Client: What catches my eye on this target, the PilT protein domain protein from Bacteria, is an arginine beside a histidine-bearing loop: a positive charge that a binder could answer. These are the two starting sequences.
Target: MRQLLDTHIFIWFVMGDPRISVSIRSQIENNENLVSLASVWEMAIKHSIGKLNFDLAFDEFIEQQIIRNGIELLPITINHITVVAALPLHHRDPFDRILIAQALVENIPILSADKIFDLYPIRRIW
Starting binder, a 71-residue minibinder: SKLEKMRDKVKKAVAKGPNEEEFEELIFEFLKFVVENEDEFDKNGDSDWKIIEKVFQYLVKEYAKPLKENQ

Predicted starting complex, target first:
Amino acid sequence: MRQLLDTHIFIWFVMGDPRISVSIRSQIENNENLVSLASVWEMAIKHSIGKLNFDLAFDEFIEQQIIRNGIELLPITINHITVVAALPLHHRDPFDRILIAQALVENIPILSADKIFDLYPIRRIW
Amino acid sequence: SKLEKMRDKVKKAVAKGPNEEEFEELIFEFLKFVVENEDEFDKNGDSDWKIIEKVFQYLVKEYAKPLKENQ
Repeated sequence: MRQLLDTHIFIWFVMGDPRISVSIRSQIENNENLVSLASVWEMAIKHSIGKLNFDLAFDEFIEQQIIRNGIELLPITINHITVVAALPLHHRDPFDRILIAQALVENIPILSADKIFDLYPIRRIW
Repeated sequence: SKLEKMRDKVKKAVAKGPNEEEFEELIFEFLKFVVENEDEFDKNGDSDWKIIEKVFQYLVKEYAKPLKENQ
């Protein structure tokens, strides 16, 4: 099953953070995981201002996680952008809006602890 | 406020009729601004996030407009 990881879920998973339960860890390990370029961009910005740190250069870290965990990067297409422009307004940050649009267009569930995604016609796994 | 200044900057830049690359640069600049200041926006509550959401919606809508004037 293809599934989209939100930014926090991806970070927690790769860092071994216990906020990822055994059940959710199994869900990630036994399915095809997508990470949006929007999430990569968000992480790159946070890394550049010191709010997110790794032992490696950021690009090396991302490349290792894609290879090591078989994670697919999901590019942002015109179809995704068109849907972002039409999403109902629920005071969400731009990165979340991009993820919601991608989940809608790709017809895939999103793994996220944030219940705000339930306001949209997408499937949230947590 | 710096959010109001950024909103005005975005509106002025879009009004100049940017090309695709200039739009993408403007979107990335806005997103960087949002991440850099997110702690402040969280402290100010939903009012800042309402403005951010509308500015982003405006940017994406204008960027997504198909304008194919081929000659």
How does the binder meet that arginine, and what surrounds it?

Consultant: The arginine is the target's R97. The binder's E53, on helix 3, forms a salt bridge with it, and the same side chain hydrogen-bonds to the backbone of the target's loop at H90, H91 and R92. Further along helix 3, F56 and V60 cover greasy target residues such as V84, P94 and I98. Helix 2 of the binder lies over the target's W41, I45, P94 and F95 with F28, L31, V34 and V35, while its E38 and D39 pair with the target's K46 and K51. All of this is computed, structures and outcomes alike: each change in binding is a prediction, and nobody has measured whether any of these designs binds.

Client: Start with helix 2, then. Does L31Y hurt the binder's binding?

Consultant: Yes, it is predicted to hurt binding badly, so the starting design stays the baseline. L31 nestles against the target's W41, P94 and F95. With Y31 the model settles on no trustworthy placement, so there are no new contacts to read. A plausible reason is shape: tyrosine is larger than leucine and carries a polar hydroxyl into a greasy spot.

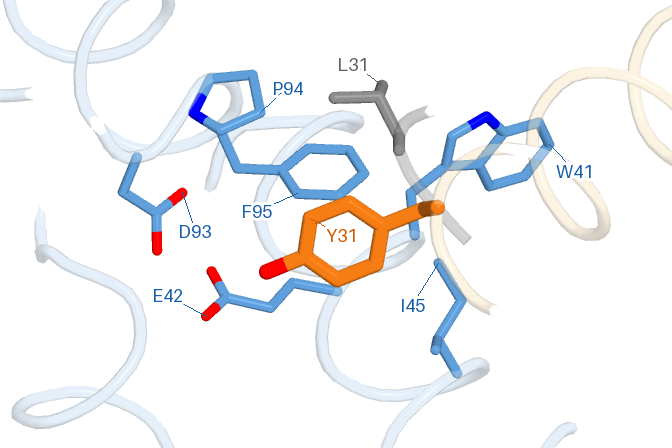
L31Y in close-up, with the old side chain in gray, the new one in orange and the target's residues, including W41, P94 and F95, in blue. Each close-up shows one of several predicted models, with close polar atoms joined by dashes; the discussion ignores those that don't recur across predictions.

Client: Further along the same helix, which direction does the affinity for the target move with V35M?

Consultant: Downward, by a large predicted margin, and the baseline is unchanged. V35 rests on the target's I45, K46 and F95. M35 again leaves the model without a reliable placement. Both side chains are greasy, so lost greasiness is an unlikely cause; methionine's greater length may be harder to fit here.

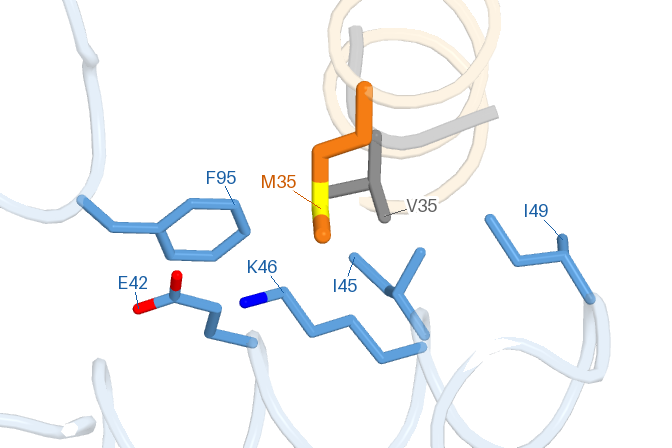
V35M in close-up, beside the target's I45, K46 and F95.

Client: Now three swaps on helix 3. Is the interaction with the target likely to be reinforced by W49R/E53Q/F56A?

Consultant: No, it is likely undermined, and severely; the baseline holds. Before the swaps, W49 lies against the target's D93, E53 holds R97 and the loop backbone, and F56 covers V84, P94 and I98. Afterwards no dependable pose emerges. Q53 has no charge to offer R97, and A56 offers far less greasy surface, so either could plausibly contribute. The design can't say how the damage divides among the three.

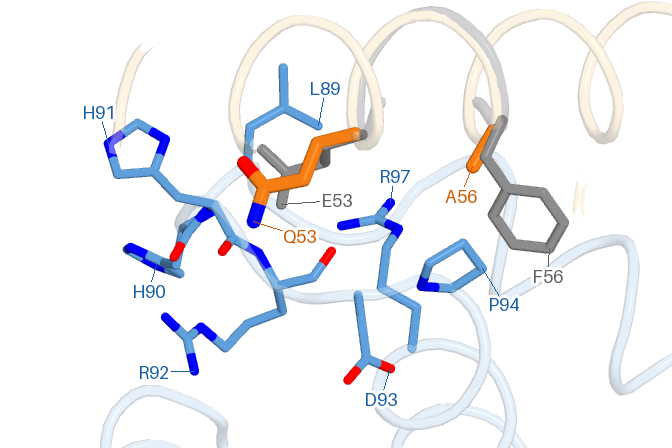
E53Q and F56A in close-up, laid onto the earlier design's pose, near the target's H90, H91, P94 and R97.

Client: Back to position 31, with a side chain as greasy as the original. Does L31I hurt the binder's binding?

Consultant: Yes, the predicted loss is large, and the baseline stays put. L31 has the same contacts as before, with the target's W41, P94 and F95, and I31 gets no confident placement either. Isoleucine matches leucine in size and greasiness but branches closer to the backbone. Together with L31Y, this suggests that the spot depends on leucine's particular shape.

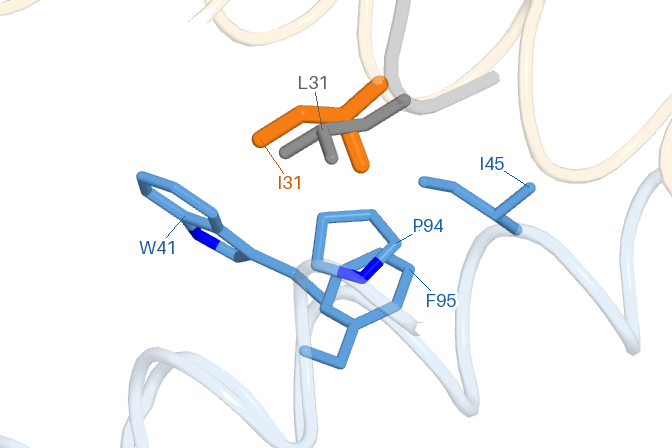
L31I in close-up, facing the target's W41, P94 and F95.

Client: On helix 3, which direction does the affinity for the target move with K50F/V55T?

Consultant: Upward, in the prediction, and this design becomes the new baseline. K50 lies against the target's H91, and F50 keeps that contact. Position 55 has no steady contact with the target before or after. An aromatic ring is a reasonable partner for histidine's ring, which makes F50 the likelier contributor, but the two swaps are never tested apart.

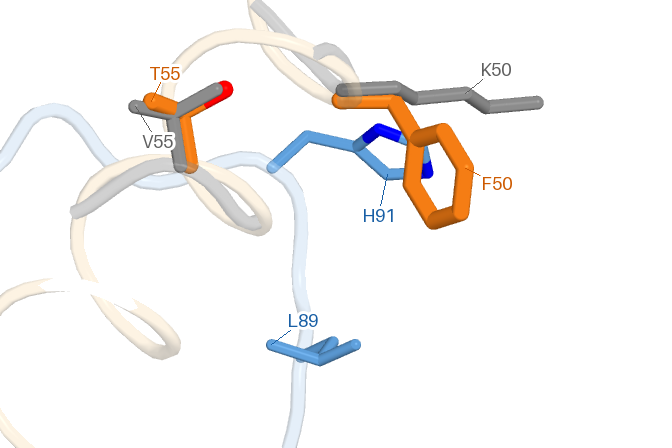
K50F and V55T in close-up, with the target's L89 and H91.

Client: Next, three swaps that add bulk to helix 2. Is the interaction with the target likely to be reinforced by F28W/V34W/V35I?

Consultant: No, it is likely undermined, so the baseline keeps F28, V34 and V35. On paper the contacts grow. W28 still meets the target's W41, W34 extends from P94 to D93 and F95, and I35 adds E42 to its neighbors and gains a backbone hydrogen bond to K51. What disappears is the salt bridge between the binder's D39 and the target's K51. That lost charge pairing may be part of the cost, though the extra contacts make the result hard to explain fully.

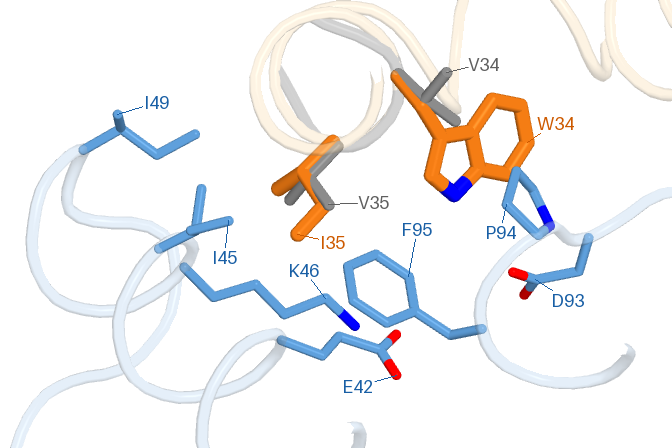
V34W and V35I in close-up, around the target's I45, D93, P94 and F95.

Client: Does F28Y/D46S/A64G hurt the binder's binding?

Consultant: Yes, it is predicted to hurt, and the baseline carries on unchanged. Y28 leaves the target's W41 and leans on I45 instead. At the start of helix 3, D46 makes a backbone hydrogen bond to the target's H91, where S46 only grazes that residue. Position 64 has a marginal touch on I81 either way, and the binder's Q71 picks up I78. The lost contacts with W41 and H91 may matter, but the design doesn't separate them.

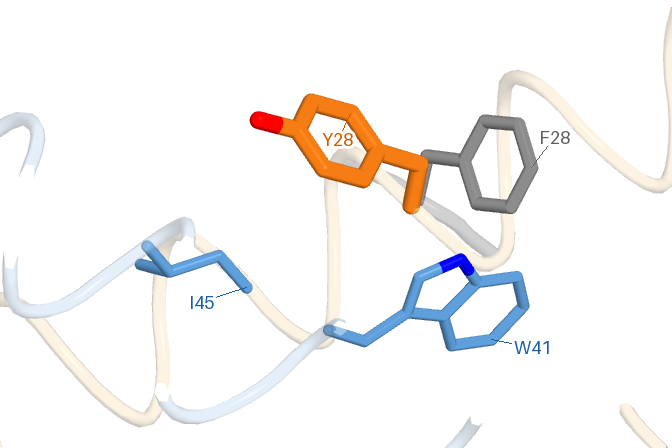
F28Y in close-up, between the target's W41 and I45.

Client: Which direction does the affinity for the target move with Q57K/K61R, both on helix 3?

Consultant: Downward, as predicted, so neither swap is carried forward. The side chain of Q57 hydrogen-bonds to the target's backbone at A85 and L87. K57 keeps the bond at L87, loses the one at A85, and lies along A85 and L89. R61 grazes A85 just as K61 does. The likeliest reason is the weaker hydrogen bonding at 57, although K61R comes along with it.

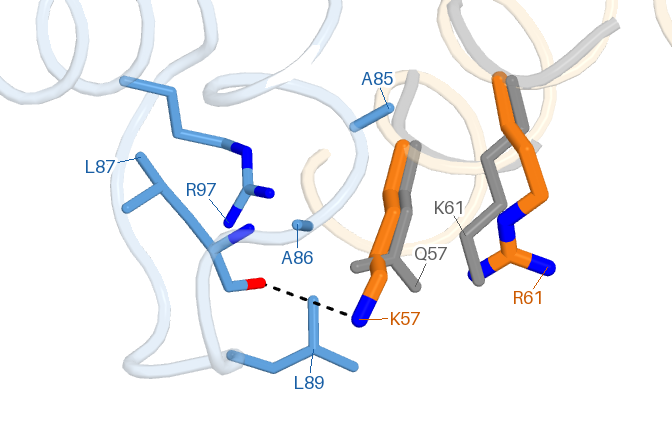
Q57K and K61R in close-up, near the target's A85, L87 and L89.

Client: Is the interaction with the target likely to be reinforced by E53Q/L67F?

Consultant: No, it is likely undermined; the baseline retains E53 and L67. E53 has its salt bridge with the target's R97 and its hydrogen bonds to the loop backbone. Q53 loses all of those and is left touching only L89 and R92. F67 still meets I78, as L67 does, while V60 lets go of I81. Glutamine is neutral, so it can't replace the charge facing R97, which is a probable part of the loss.

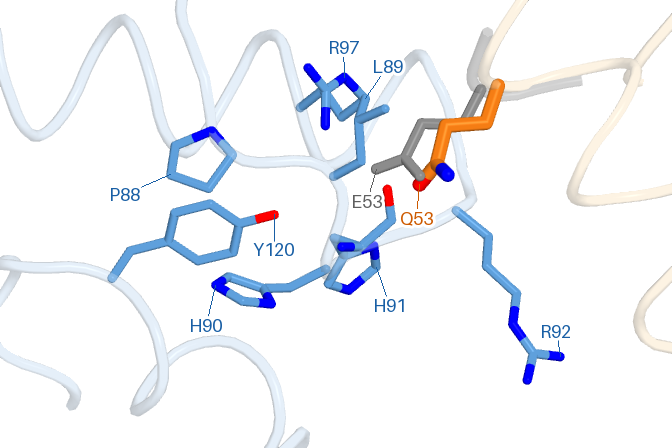
E53Q in close-up, with the target's H90, H91, R92 and R97.

Client: Now a single swap that trims helix 2. Does F28A hurt the binder's binding?

Consultant: No, it is predicted to help, and the baseline now carries A28 alongside F50 and T55. F28 lies against the target's W41, while A28 only skims it. Less contact with a better predicted outcome is not something the contacts explain. Since this is the only swap, though, the gain does belong to position 28.

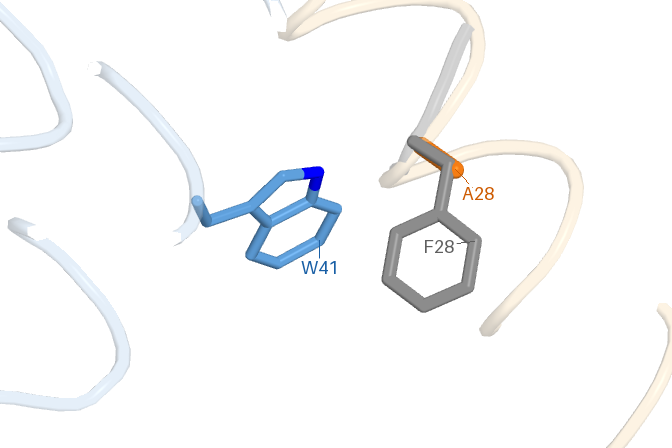
F28A in close-up, facing the target's W41.

Client: Which direction does the affinity for the target move with E36V/D46P?

Consultant: Nowhere that the prediction can distinguish; it stays put, and so does the baseline. V36 rests on the target's I49 as E36 does, and P46 touches H91 as D46 does. With the same neighbors kept at both positions, a flat result is unsurprising.

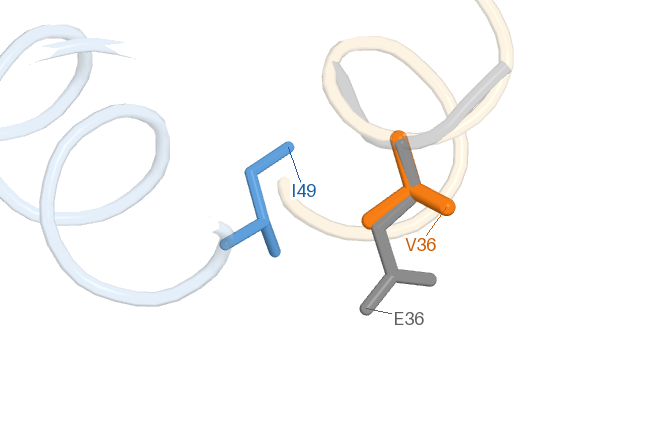
E36V in close-up, beside the target's I49.

Client: And D46P by itself? Is the interaction with the target likely to be reinforced?

Consultant: No, it is likely left as is, and the baseline keeps D46. This time P46 has no steady contact with the target, whereas D46 touches H91. Losing that touch at no visible cost suggests that it contributes little to the predicted binding. It also implies that E36V, in the previous design, has little effect of its own.

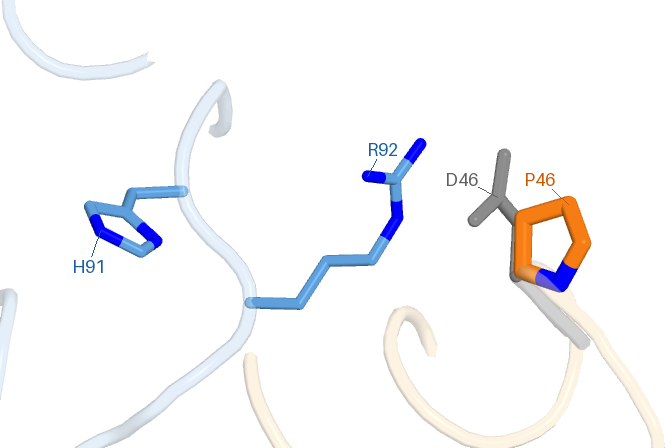
D46P in close-up, near the target's H91 and R92.

Client: Back to the residue facing R97. Does E53Q/K61V hurt the binder's binding?

Consultant: Yes, and the predicted harm is large, so the baseline doesn't move. Here Q53 keeps the hydrogen bonds to the target's backbone at H90, H91 and R92 and still touches R97, but the salt bridge is gone. V61 stays on A85, as K61 does. Elsewhere V34 loses P94 and F56 loses V84. The missing negative charge opposite R97 is again a likely contributor, though K61V changes at the same time.

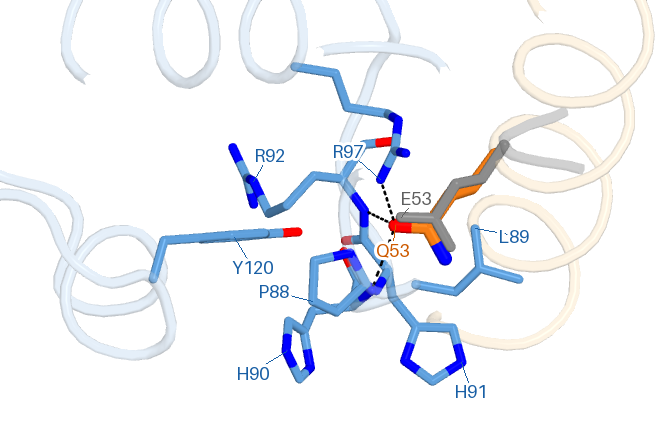
E53Q in close-up, now alongside K61V, with the target's L89, H90, H91 and R97.

Client: Which direction does the affinity for the target move with K32F on helix 2?

Consultant: Nowhere; it is predicted to stay about level, and the baseline keeps K32. K32 lies along the target's I45, and F32 covers both I45 and I49. A greasy ring suits two isoleucines, yet the added contact brings no predicted gain by itself.

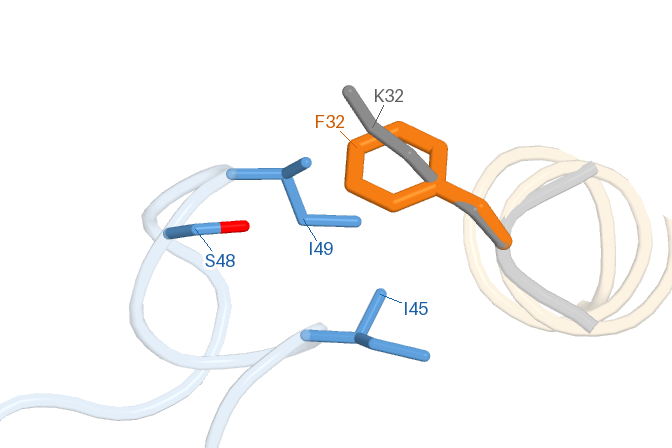
K32F in close-up, over the target's I45 and I49.

Client: Is the interaction with the target likely to be reinforced by D8E, on helix 1?

Consultant: No, it is likely left as is, with no change to the baseline. Neither D8 nor E8 has a steady contact with the target, and both are negatively charged. A swap this mild, away from the interface, has little to act on.

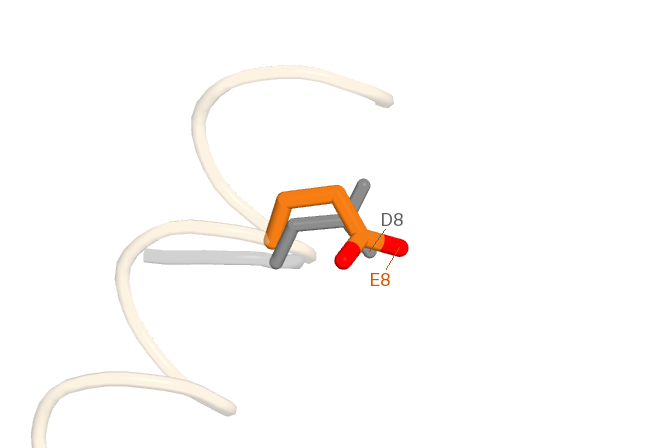
D8E in close-up, where no target residue is close enough to be drawn.

Client: K32F returns here with company on helix 3. Does K32F/I52V/A64L hurt the binder's binding?

Consultant: No, it is predicted to help, and all three swaps enter the baseline. F32 again covers the target's I45 and I49, and V52 keeps I52's contact with P94. A64 only grazes I81 and T82, whereas L64 sits firmly on I81; in exchange, L67 gives up I78. K32F is flat by itself, so the gain seems to need I52V, A64L or the combination. Leucine's larger greasy surface against I81 is a sensible candidate, but no design isolates it.

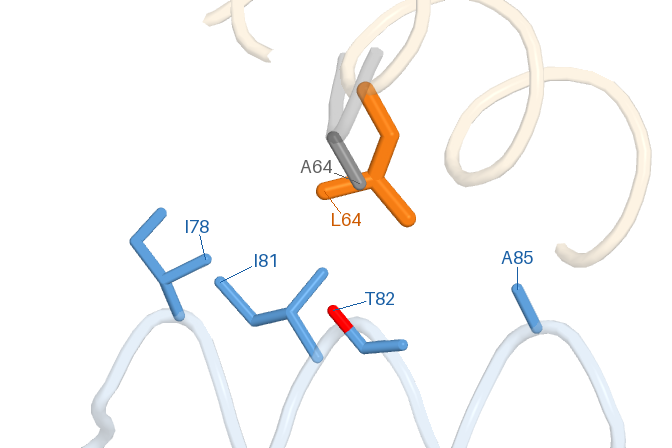
A64L in close-up, with the target's I78, I81 and T82.

Client: Which direction does the affinity for the target move with A28L/E36Y?

Consultant: Downward, in the prediction, so A28 and E36 remain in the baseline. L28 touches the target's W41 and Y36 touches I49, as the residues they replace do, and the binder's E38 even gains a salt bridge with K51. The contacts therefore don't account for the loss. It does fit with F28A, where a smaller side chain at 28 is favored, but E36Y could equally be responsible.

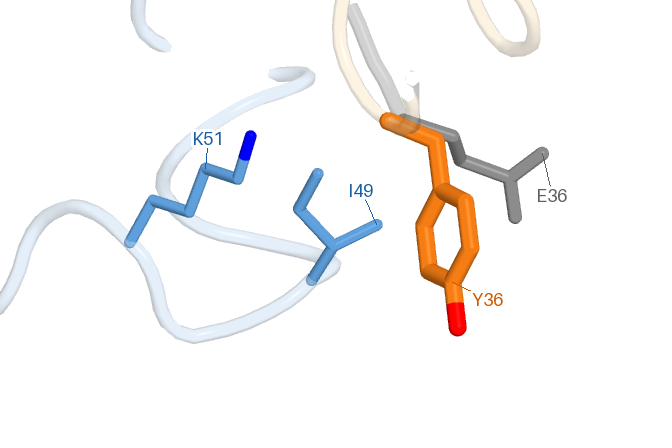
E36Y in close-up, near the target's I49 and K51.

Client: Is the interaction with the target likely to be reinforced by D46P/V60I/L67V?

Consultant: No, it is likely undermined, and heavily; the baseline is kept. P46 still meets the target's H91. V60 touches V84 and A85, but I60 keeps only A85, and L67's faint touch on I78 disappears with V67. D46P is neutral when tried alone on an earlier baseline, so suspicion falls on the other two. The slightly bulkier I60 may fit less well against V84.

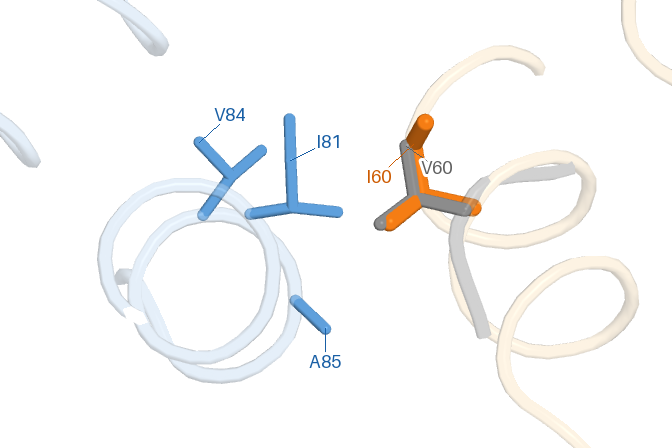
V60I in close-up, against the target's I81, V84 and A85.

Client: Does E38F/Q57V/L67W hurt the binder's binding?

Consultant: Yes, the predicted damage is large, and the baseline stands. E38 has a salt bridge with the target's K46, despite the like charge of E42 nearby. F38 gives up that pairing and lies against K46, D93 and F95. V57 can't make Q57's side-chain hydrogen bond to the backbone at A85, and touches L89 instead. W67 finds no steady contact, E53 loses H91, and K54 loses L89. Two polar interactions vanish together, which is a reasonable explanation, though not one that ranks the swaps.

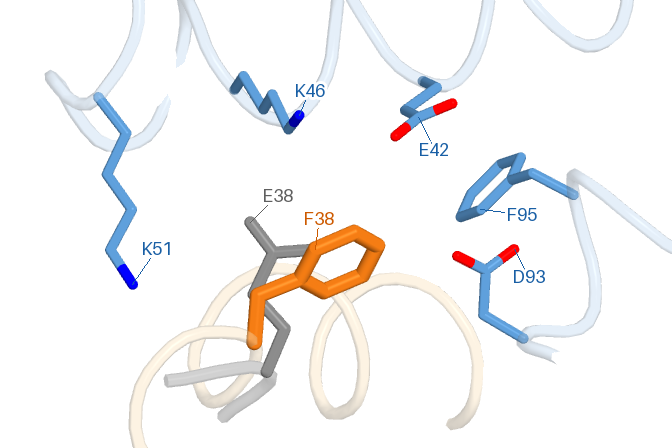
E38F in close-up, with the target's E42, K46, D93 and F95.

Client: Which design stands at the end, and how does it compare with the start?

Consultant: It is the one carrying F28A, K32F, K50F, I52V, V55T and A64L, and its predicted binding is far better than the starting design's.
Final binder: SKLEKMRDKVKKAVAKGPNEEEFEELIAEFLFFVVENEDEFDKNGDSDWFIVEKTFQYLVKEYLKPLKENQ

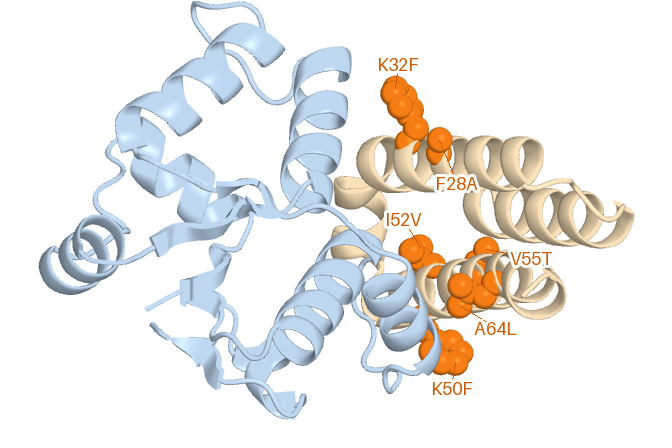
The whole final complex, with the target in pale blue, the binder in pale orange, and the side chains that differ from the start as orange spheres.

Client: So what does this target want from a binder?

Consultant: The predictions favor a negative charge opposite R97, on a side chain that also reaches the loop backbone at H90 to R92. The binder's E53 does both, and every design with the neutral Q53 fares worse, though always with other swaps present. They also favor a polar, uncharged side chain at 57 to hydrogen-bond to the target's backbone around A85; lysine and valine both appear in losing designs, again in company.

On helix 2, the clearest advice is to keep L31 against W41, P94 and F95, since both single swaps there are predicted to be very costly. V35 is similar: methionine alone is very costly, and isoleucine appears only in a losing group. At 28, facing W41, the predictions favor something small. Alanine alone helps, while tryptophan, tyrosine and leucine all sit in designs that lose.

Greasy or aromatic side chains look welcome at 32 over I45 and I49, at 50 against H91 and at 64 on I81, but each belongs to a group whose gain can't be divided, and F32 is neutral alone. V60 against V84 and A85, and the acidic E38 near K46, are best left alone on present evidence. Position 46 tolerates proline when changed by itself, and D8 can become glutamate without visible effect.

What to avoid is giving up the charge at R97, reshaping the leucine at 31, or assuming that more contact means better binding. F28A touches less and is predicted to improve, while the bulky F28W/V34W/V35I touches more and is predicted to lose.